Antibody variants against a Listeria LysM domain-containing protein

The target is a LysM domain-containing protein from Listeria: MAEKAKKKEDEQVVAATEIKHIAKAGEKLSKIATDNNVTIGHLIALNELSTMVLEEGQVVYIQK

The starting antibody Fv, with heavy (HC) and light (LC) chains each numbered sequentially: VH: QVQLVQSGAEVKKPGSSVKVSCKASGGTFTDYTYHWVRQAPGQGLEWIGLIFPIYGLTNYNQKFKGRATITADKSTSTAYMELSSLRSEDTAVYYCARRDLYSLTSFDYWGQGTLVTVSS VL: QIQLTQSPSSLSASVGDRVTITCSASSSVLNIYWYQQKPGKAPKAWIYNASNLASGVPSRFSGSGSGTDYTLTISSLQPEDFATYYCQQSRNNPSTFGGGTKVEIK

Computed backbone of the complex, before any changes:
């Protein structure tokens, strides 16, 4: 219990850490949303996108 | 044929608001983002913000956040930009422009521009 | 915010001259877009993704560059090419434009 509680506390601190995805060639925003259990609208807003097409190597934040 | 037709020129007093419309024809309205860009007399281009009509999502240049409101009406294929608390330095031609949601192109079509003059 | 610095701010050249316009970004960008604007008119898409000509743009125009340094080149200036040219980056919010380069016929 104490070790699990400490691990949970450490995970809460890490949860403020950015989570990002590096887009592959031809990768669709919808797949990234589905794979990460977030909405397309979440990704658009978080990354301030102006299109739904991603460039290879583009950083797409899941969490900031 | 793609066309973006903007509302007519306006003369406004300081402290008031203006709302400019941009009616799109040719193509599917929800397949594009709509951007607002202004150009003061003799000056360059300044991006204000955008809307995704398909999602109702907006992004703004921080400079205009709190004063600019961008909206869209899917039933009339029309985007709007409202700028409040007008000042003389807001005198400019205001353009709408679109960008294809499904490609990495530039702003492919622009409206004709709307002159907004702010004077006392 | 990414600042785009265009050089020169204006130039005067003769028909047939080779003209080069530069656009320098304050930090690396993935792509630059170019627009042509004539007096009293809205900007027109000219070059996208640094080097691709928009539909209807004459082949005397070309674009190149990567990272922070980009160019637009007119290989042989024609009378219809006098205009102001703007570069744009769109990756980082806010989208920003260069200050423009006015090309005048001598």
């Amino acid at each position: 219990m104490a070790e699990k509680a400490k691990k949970k506390e450490d995970e809460q601190v890490v949860a403020a850490t950015e989570i990002k995805h590096i887009a592959k060639a031809g990768e669709k925003l919808s797949k990234i949303a589905t794979d990460n259990n977030v909405t397309i609208g979440h990704l658009i807003a978080l990354n301030e996108l102006s299109t739904m097409v991603l460039e290879e190597g583009q950083v797409v934040y899941i969490q900031k | 044929q793609v066309q973006l037709v903007q509302s007519g020129a306006e003369v406004k007093k300081p402290g008031s608001s203006v709302k400019v419309s941009c009616k799109a024809s040719g193509g599917t309205f929800t397949d594009y983002t709509y951007h607002w860009v202004r150009q003061a007399p003799g000056q360059g281009l300044e991006w204000i913000g955008l809307i995704f009509p398909i999602y109702g999502l907006t992004n703004y240049n921080q400079k205009f956040k709190g004063r600019a409101t961008i909206t869209a009406d899917k039933s009339t294929s029309t985007a709007y930009m409202e700028l409040s608390s007008l000042r003389s330095e807001d005198t400019a031609v205001y353009y709408c422009a679109r960008r294809d949601l499904y490609s990495l192109t530039s702003f492919d079509y622009w409206g004709q521009g709307t002159l907004v003059t702010v004077s006392s | 915010q990414i600042q785009l610095t265009q050089s020169p701010s204006s130039l005067s050249a003769s028909v047939g001259d080779r003209v080069t316009i530069t656009c320098s970004a304050s930090s690396s960008v993935l792509n630059i877009y170019w627009y042509q604007q004539k007096p009293g008119k809205a900007p027109k898409a000219w070059i996208y993704n640094a080097s691709n000509l928009a539909s209807g743009v004459p082949s005397r125009f070309s674009g190149s560059g990567s990272g922070t340094d980009y160019t637009l080149t007119i290989s042989s200036l024609q009378p219809e090419d006098f205009a102001t040219y703007y570069c744009q980056q769109s990756r980082n919010n806010p989208s920003t434009f260069g200050g423009g380069t006015k090309v005048e016929i001598k």

Nothing here is measured; structures and outcomes alike are computed predictions.

Q: HC Asn59 touches target Glu48 and hydrogen-bonds to the target's Leu49 backbone. What does serine in its place do?

A: The mutant outperforms the starting design in silico and becomes the reference. Serine keeps only the Glu48 contact, but HC Phe52, Tyr55 and Leu57 gain contacts with target Met52, Gly41 and Ala45, respectively. A smaller side chain may let this loop settle closer.

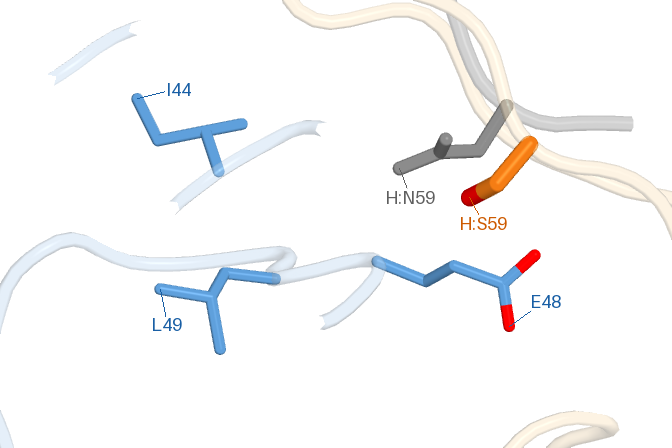
Serine (orange) in place of HC Asn59 (gray), with target Ile44, Glu48 and Leu49 (blue). Each close-up shows one of several predicted models, with close polar atoms joined by dashes; some don't hold up in repeat predictions, and the text doesn't count them.

Q: HC Thr33 hydrogen-bonds to the target's Ser50 backbone, while HC Tyr55 lies against target Ile40, Gly41 and Ile44. What about glutamine and isoleucine in their respective places?

A: The pair greatly underperforms the reference in silico. No reliable pose emerges, so contacts cannot explain why.

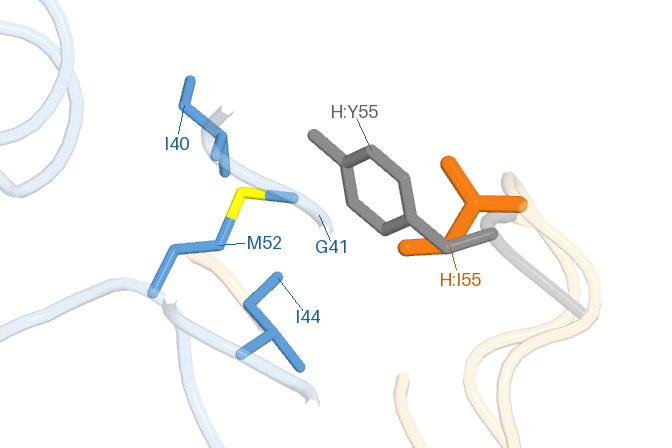
Isoleucine in place of HC Tyr55, with target Ile40, Gly41 and Ile44.

Q: HC Leu101 makes backbone hydrogen bonds with target Thr51 and Met52; LC Leu30 touches target Glu55 and Gln58. What if they become glutamine and glycine, respectively?

A: This mutant outperforms the reference in silico and replaces it. Glutamine keeps the Met52 bond and packing, while glycine only grazes Glu55. The contacts do not explain the gain.

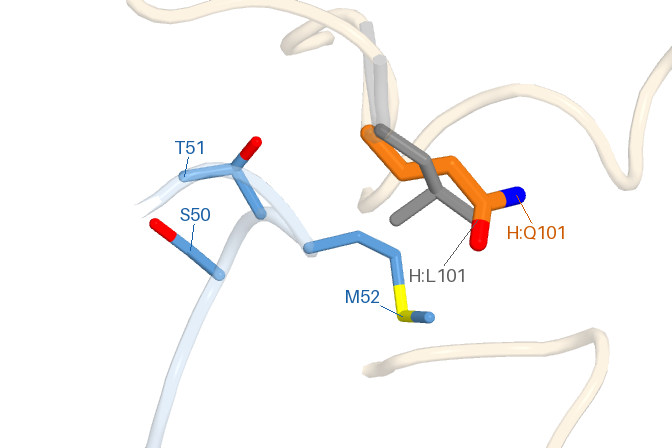
Glutamine in place of HC Leu101, with target Ser50, Thr51 and Met52.

Q: HC Phe52 covers target Ile44 and Leu49 through Met52. How does proline fare there?

A: In silico, it underperforms by far. Proline makes no lasting contact, and HC Leu57 loses target Ile44. Its constrained backbone may distort the loop.

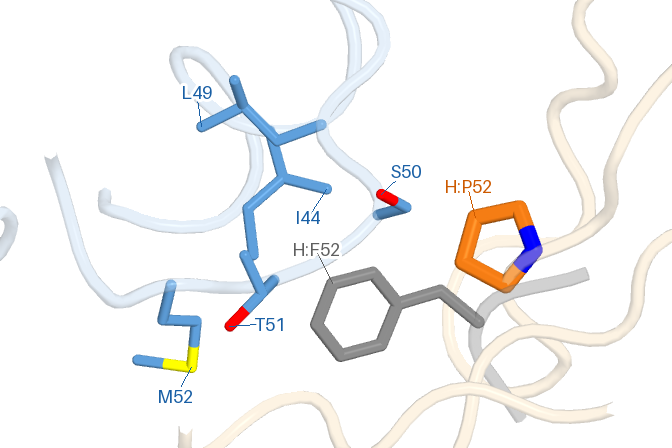
Proline in place of HC Phe52, with target Ile44 and Leu49 through Met52.

Q: HC Arg99 hydrogen-bonds to target Ser50 and touches Thr51; HC Leu104 spans target Val53 through Glu55. What follows from leucine in place of Arg99 and isoleucine in place of Leu104?

A: The mutant underperforms in silico. Leucine meets target Ser50 without a hydrogen bond, and isoleucine reaches only Val53. Either loss could matter.

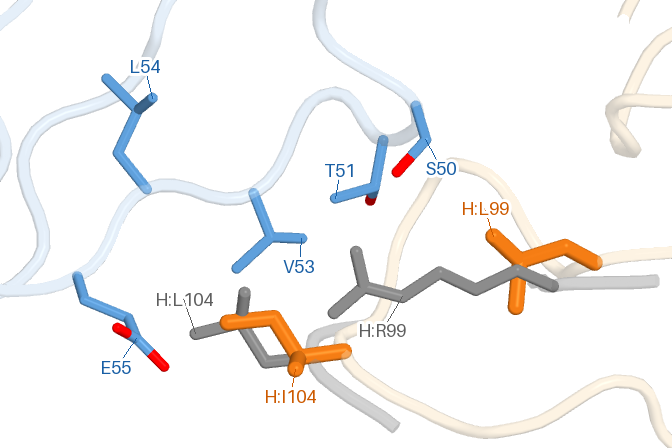
Leucine in place of HC Arg99 and isoleucine in place of HC Leu104, with target Ser50 and Val53.

Q: HC Tyr55 now rests on target Ile40, Ile44 and Met52. What does phenylalanine do there?

A: It roughly ties in silico, and the reference stays. The same contacts persist, suggesting that the hydroxyl adds little on this hydrophobic patch.

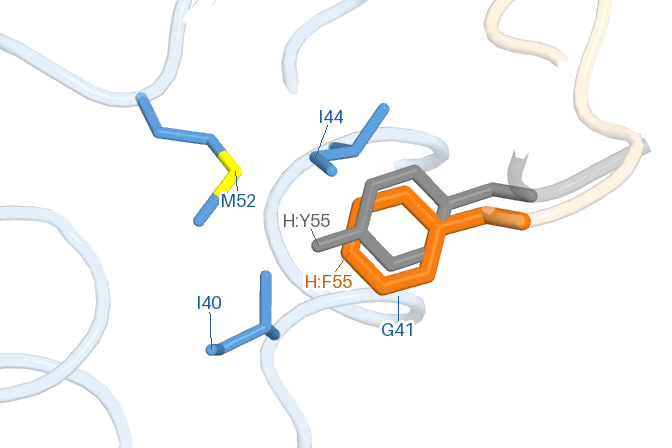
Phenylalanine in place of HC Tyr55, with target Ile40, Ile44 and Met52.

Q: What if that replacement comes with threonine in place of HC Ser103, which skims target Thr51 and Val53?

A: Again the mutant is about level in silico and is not kept. Both positions retain their contacts, so the extra methyl group seems to find little to touch.

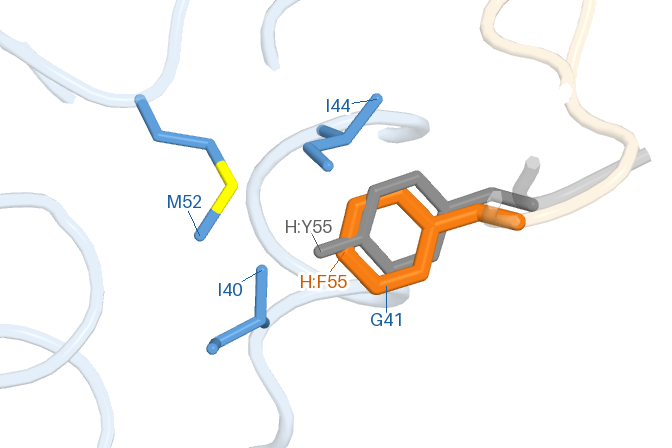
Phenylalanine in place of HC Tyr55, with target Ile40, Gly41, Ile44 and Met52.

Q: HC Phe52 still covers target Ile44 and Leu49 through Met52, and HC Gln101 holds target Met52. What about valine in place of Phe52 and leucine in place of Gln101?

A: Together they outperform in silico, giving a new reference. Valine only brushes target Ile44 and Leu49. Leucine packs against target Thr51 and Met52 with backbone bonds to both, and HC Asp100 adds a backbone bond to Thr51. A closer fit there may offset the lost aromatic contacts, though neither replacement is tested alone.

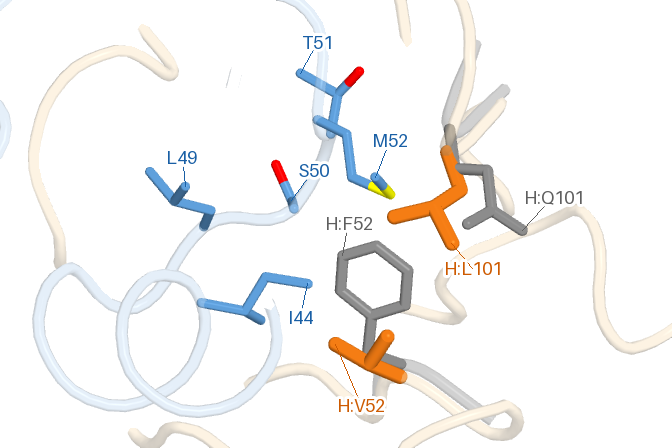
Valine in place of HC Phe52 and leucine in place of HC Gln101, with target Ile44, Thr51 and Met52.

Q: HC Tyr55 touches target Gly41 and Ile44, and LC Arg91 forms a salt bridge with target Glu55. How do histidine and isoleucine fare in their respective places?

A: They underperform heavily in silico. Histidine scarcely reaches the target helix, while isoleucine touches Glu55 without balancing its charge. Both the thinner packing and the missing salt bridge may contribute.

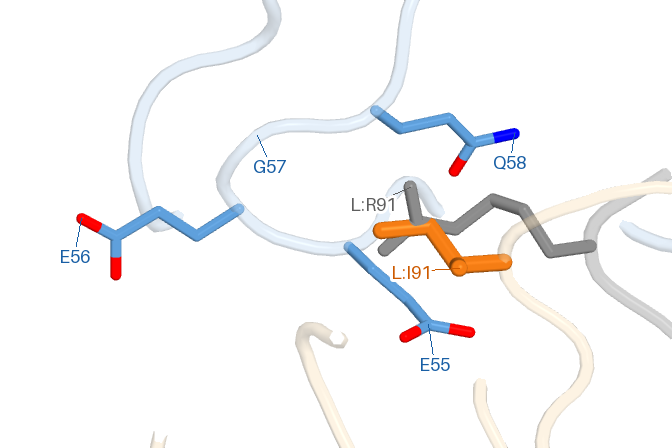
Isoleucine in place of LC Arg91, with target Glu55 through Gln58.

Q: HC Leu101 lies against target Thr51 and Met52. What happens with its isomer, isoleucine?

A: This single replacement underperforms by a wide margin in silico. The pose shifts, isoleucine keeps only its Met52 packing, and HC Thr33 loses target Ser50. Branching next to the backbone probably hinders the hydrogen bonds that leucine allows.

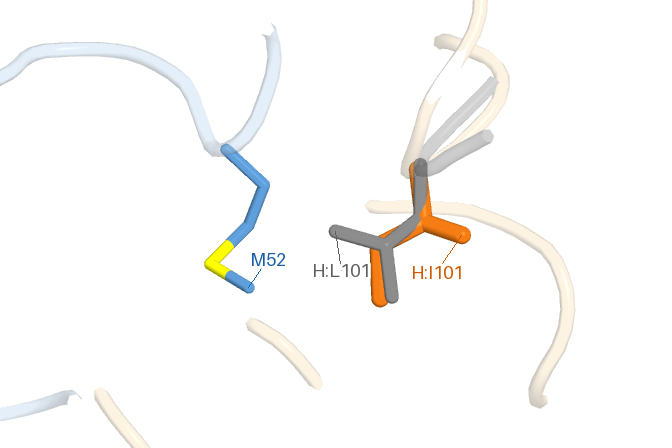
Isoleucine in place of HC Leu101, with target Met52 and the reference overlaid on the mutant's pose.

Q: HC Arg99 hydrogen-bonds to target Ser50, and LC Asn31 to target Glu55. What if they become threonine and valine, respectively?

A: In silico, the mutant greatly underperforms. Both bonds vanish and the pose moves, leaving threonine without stable contact and valine merely touching Glu55. Threonine is probably too short, and valine's side chain cannot hydrogen-bond.

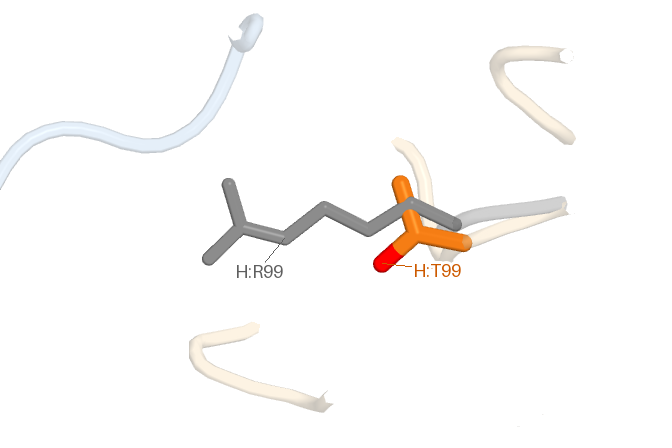
Threonine in place of HC Arg99, with the reference overlaid on the mutant's pose.

Q: HC Leu101 engages target Thr51 and Met52, while LC Gly30 grazes target Glu55. What does aspartate in place of each do?

A: The mutant underperforms severely in silico, and its placement is uncertain. Burying a charge against Met52 or putting an acid near Glu55 could be responsible.

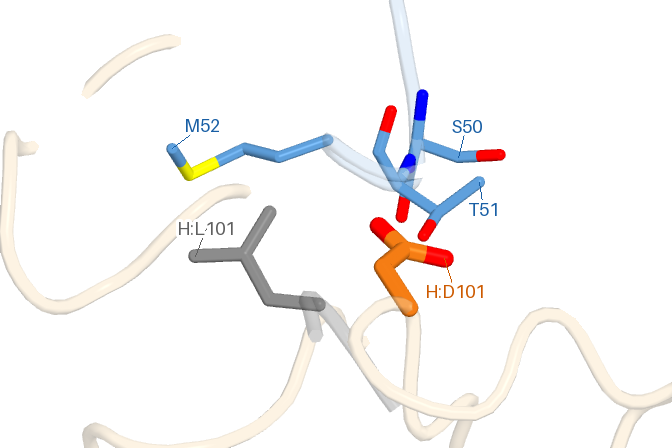
Aspartate in place of HC Leu101, overlaid on the reference pose, with target Ser50 through Met52.

Q: HC Thr33 and HC Leu50 both touch target Ser50. What about valine in place of Thr33 and isoleucine in place of Leu50?

A: These replacements sharply underperform in silico, yielding no dependable pose. Valine lacks the hydroxyl that likely bonds to the Ser50 backbone, though isoleucine's shape may also matter.

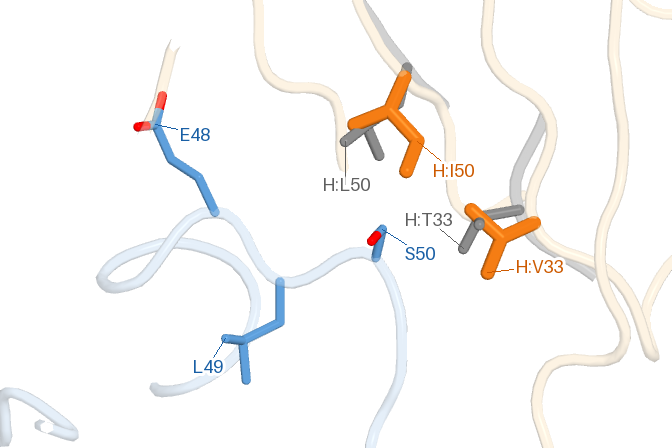
Valine in place of HC Thr33 and isoleucine in place of HC Leu50, overlaid on the reference pose, with target Glu48 through Ser50.

Q: LC Val29 skims target Glu55, and LC Asn93 hydrogen-bonds to the target's Glu48 backbone. What if they become glutamate and leucine, respectively?

A: The mutant underperforms in silico. Glutamate makes no consistent contact, and leucine touches Glu48 without bonding. HC Ser59 gains a hydrogen bond to Glu48, apparently too little to compensate.

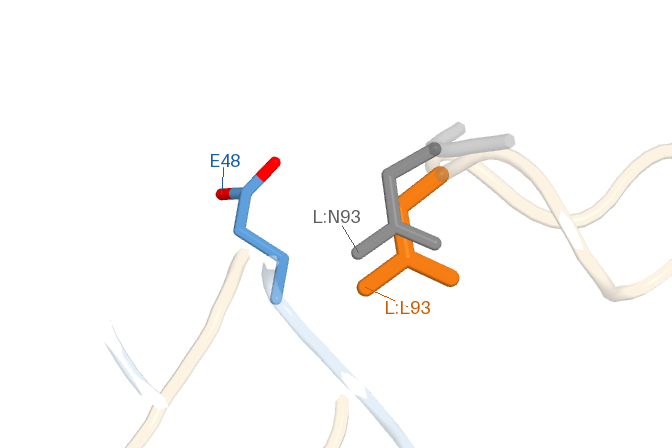
Leucine in place of LC Asn93, with target Glu48.

Q: HC Leu101 meets target Thr51 and Met52, and LC Asn93 meets target Glu48. How does arginine fare in place of both?

A: In silico, the pair underperforms by far, with no trustworthy pose. The long, charged side chains may crowd these close backbone contacts.

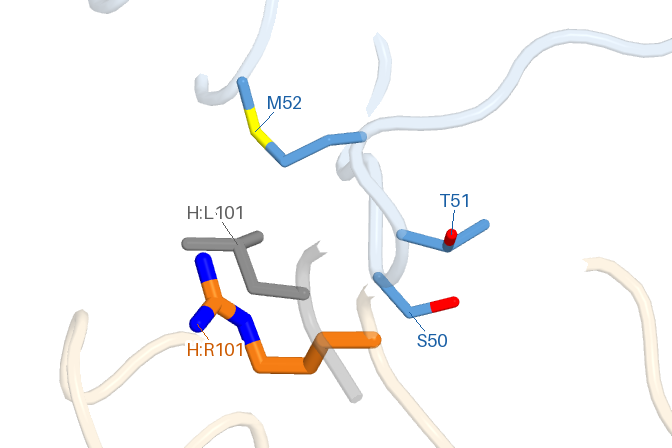
Arginine in place of HC Leu101, with target Ser50 through Met52.

The best design carries HC Val52, HC Ser59 and LC Gly30, and far outperforms the start in silico, with a confidently predicted interface: VH: QVQLVQSGAEVKKPGSSVKVSCKASGGTFTDYTYHWVRQAPGQGLEWIGLIVPIYGLTSYNQKFKGRATITADKSTSTAYMELSSLRSEDTAVYYCARRDLYSLTSFDYWGQGTLVTVSS VL: QIQLTQSPSSLSASVGDRVTITCSASSSVGNIYWYQQKPGKAPKAWIYNASNLASGVPSRFSGSGSGTDYTLTISSLQPEDFATYYCQQSRNNPSTFGGGTKVEIK

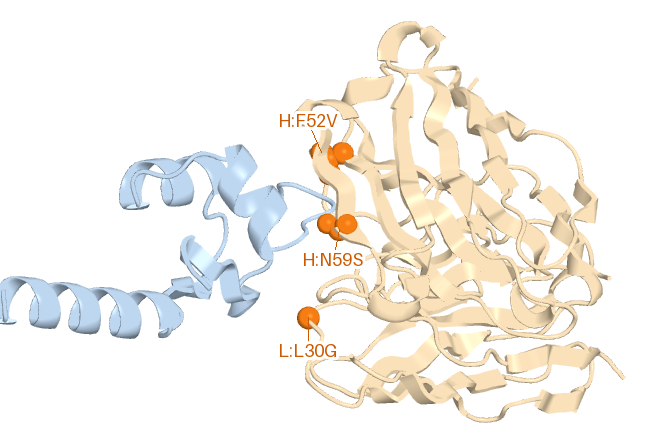
The final complex, with the target pale blue, the binder pale orange and side chains differing from the start as orange spheres.

The predictions favor a binder that hydrogen-bonds along the target's loop from Glu48 to Glu55. HC Thr33 and Arg99 supply polar partners for target Ser50, while HC Leu101 combines hydrophobic packing with backbone bonds at target Thr51 and Met52. Target Glu55 takes a positive charge from LC Arg91 and an amide from LC Asn31, and LC Asn93 bonds to target Glu48. Hydrophobic HC Leu104 covers target Val53, while HC Leu57 and a tyrosine or phenylalanine at HC 55 cover the helix around target Ile44. Smaller residues suit HC 59 and, in the combinations tried, HC 52 and LC 30.

The predictions disfavor proline at HC 52 and isoleucine at HC 101. Less certainly, because those replacements come in pairs, they also disfavor a charge at HC 101 and removing the polar partners of target Glu48, Ser50 and Glu55.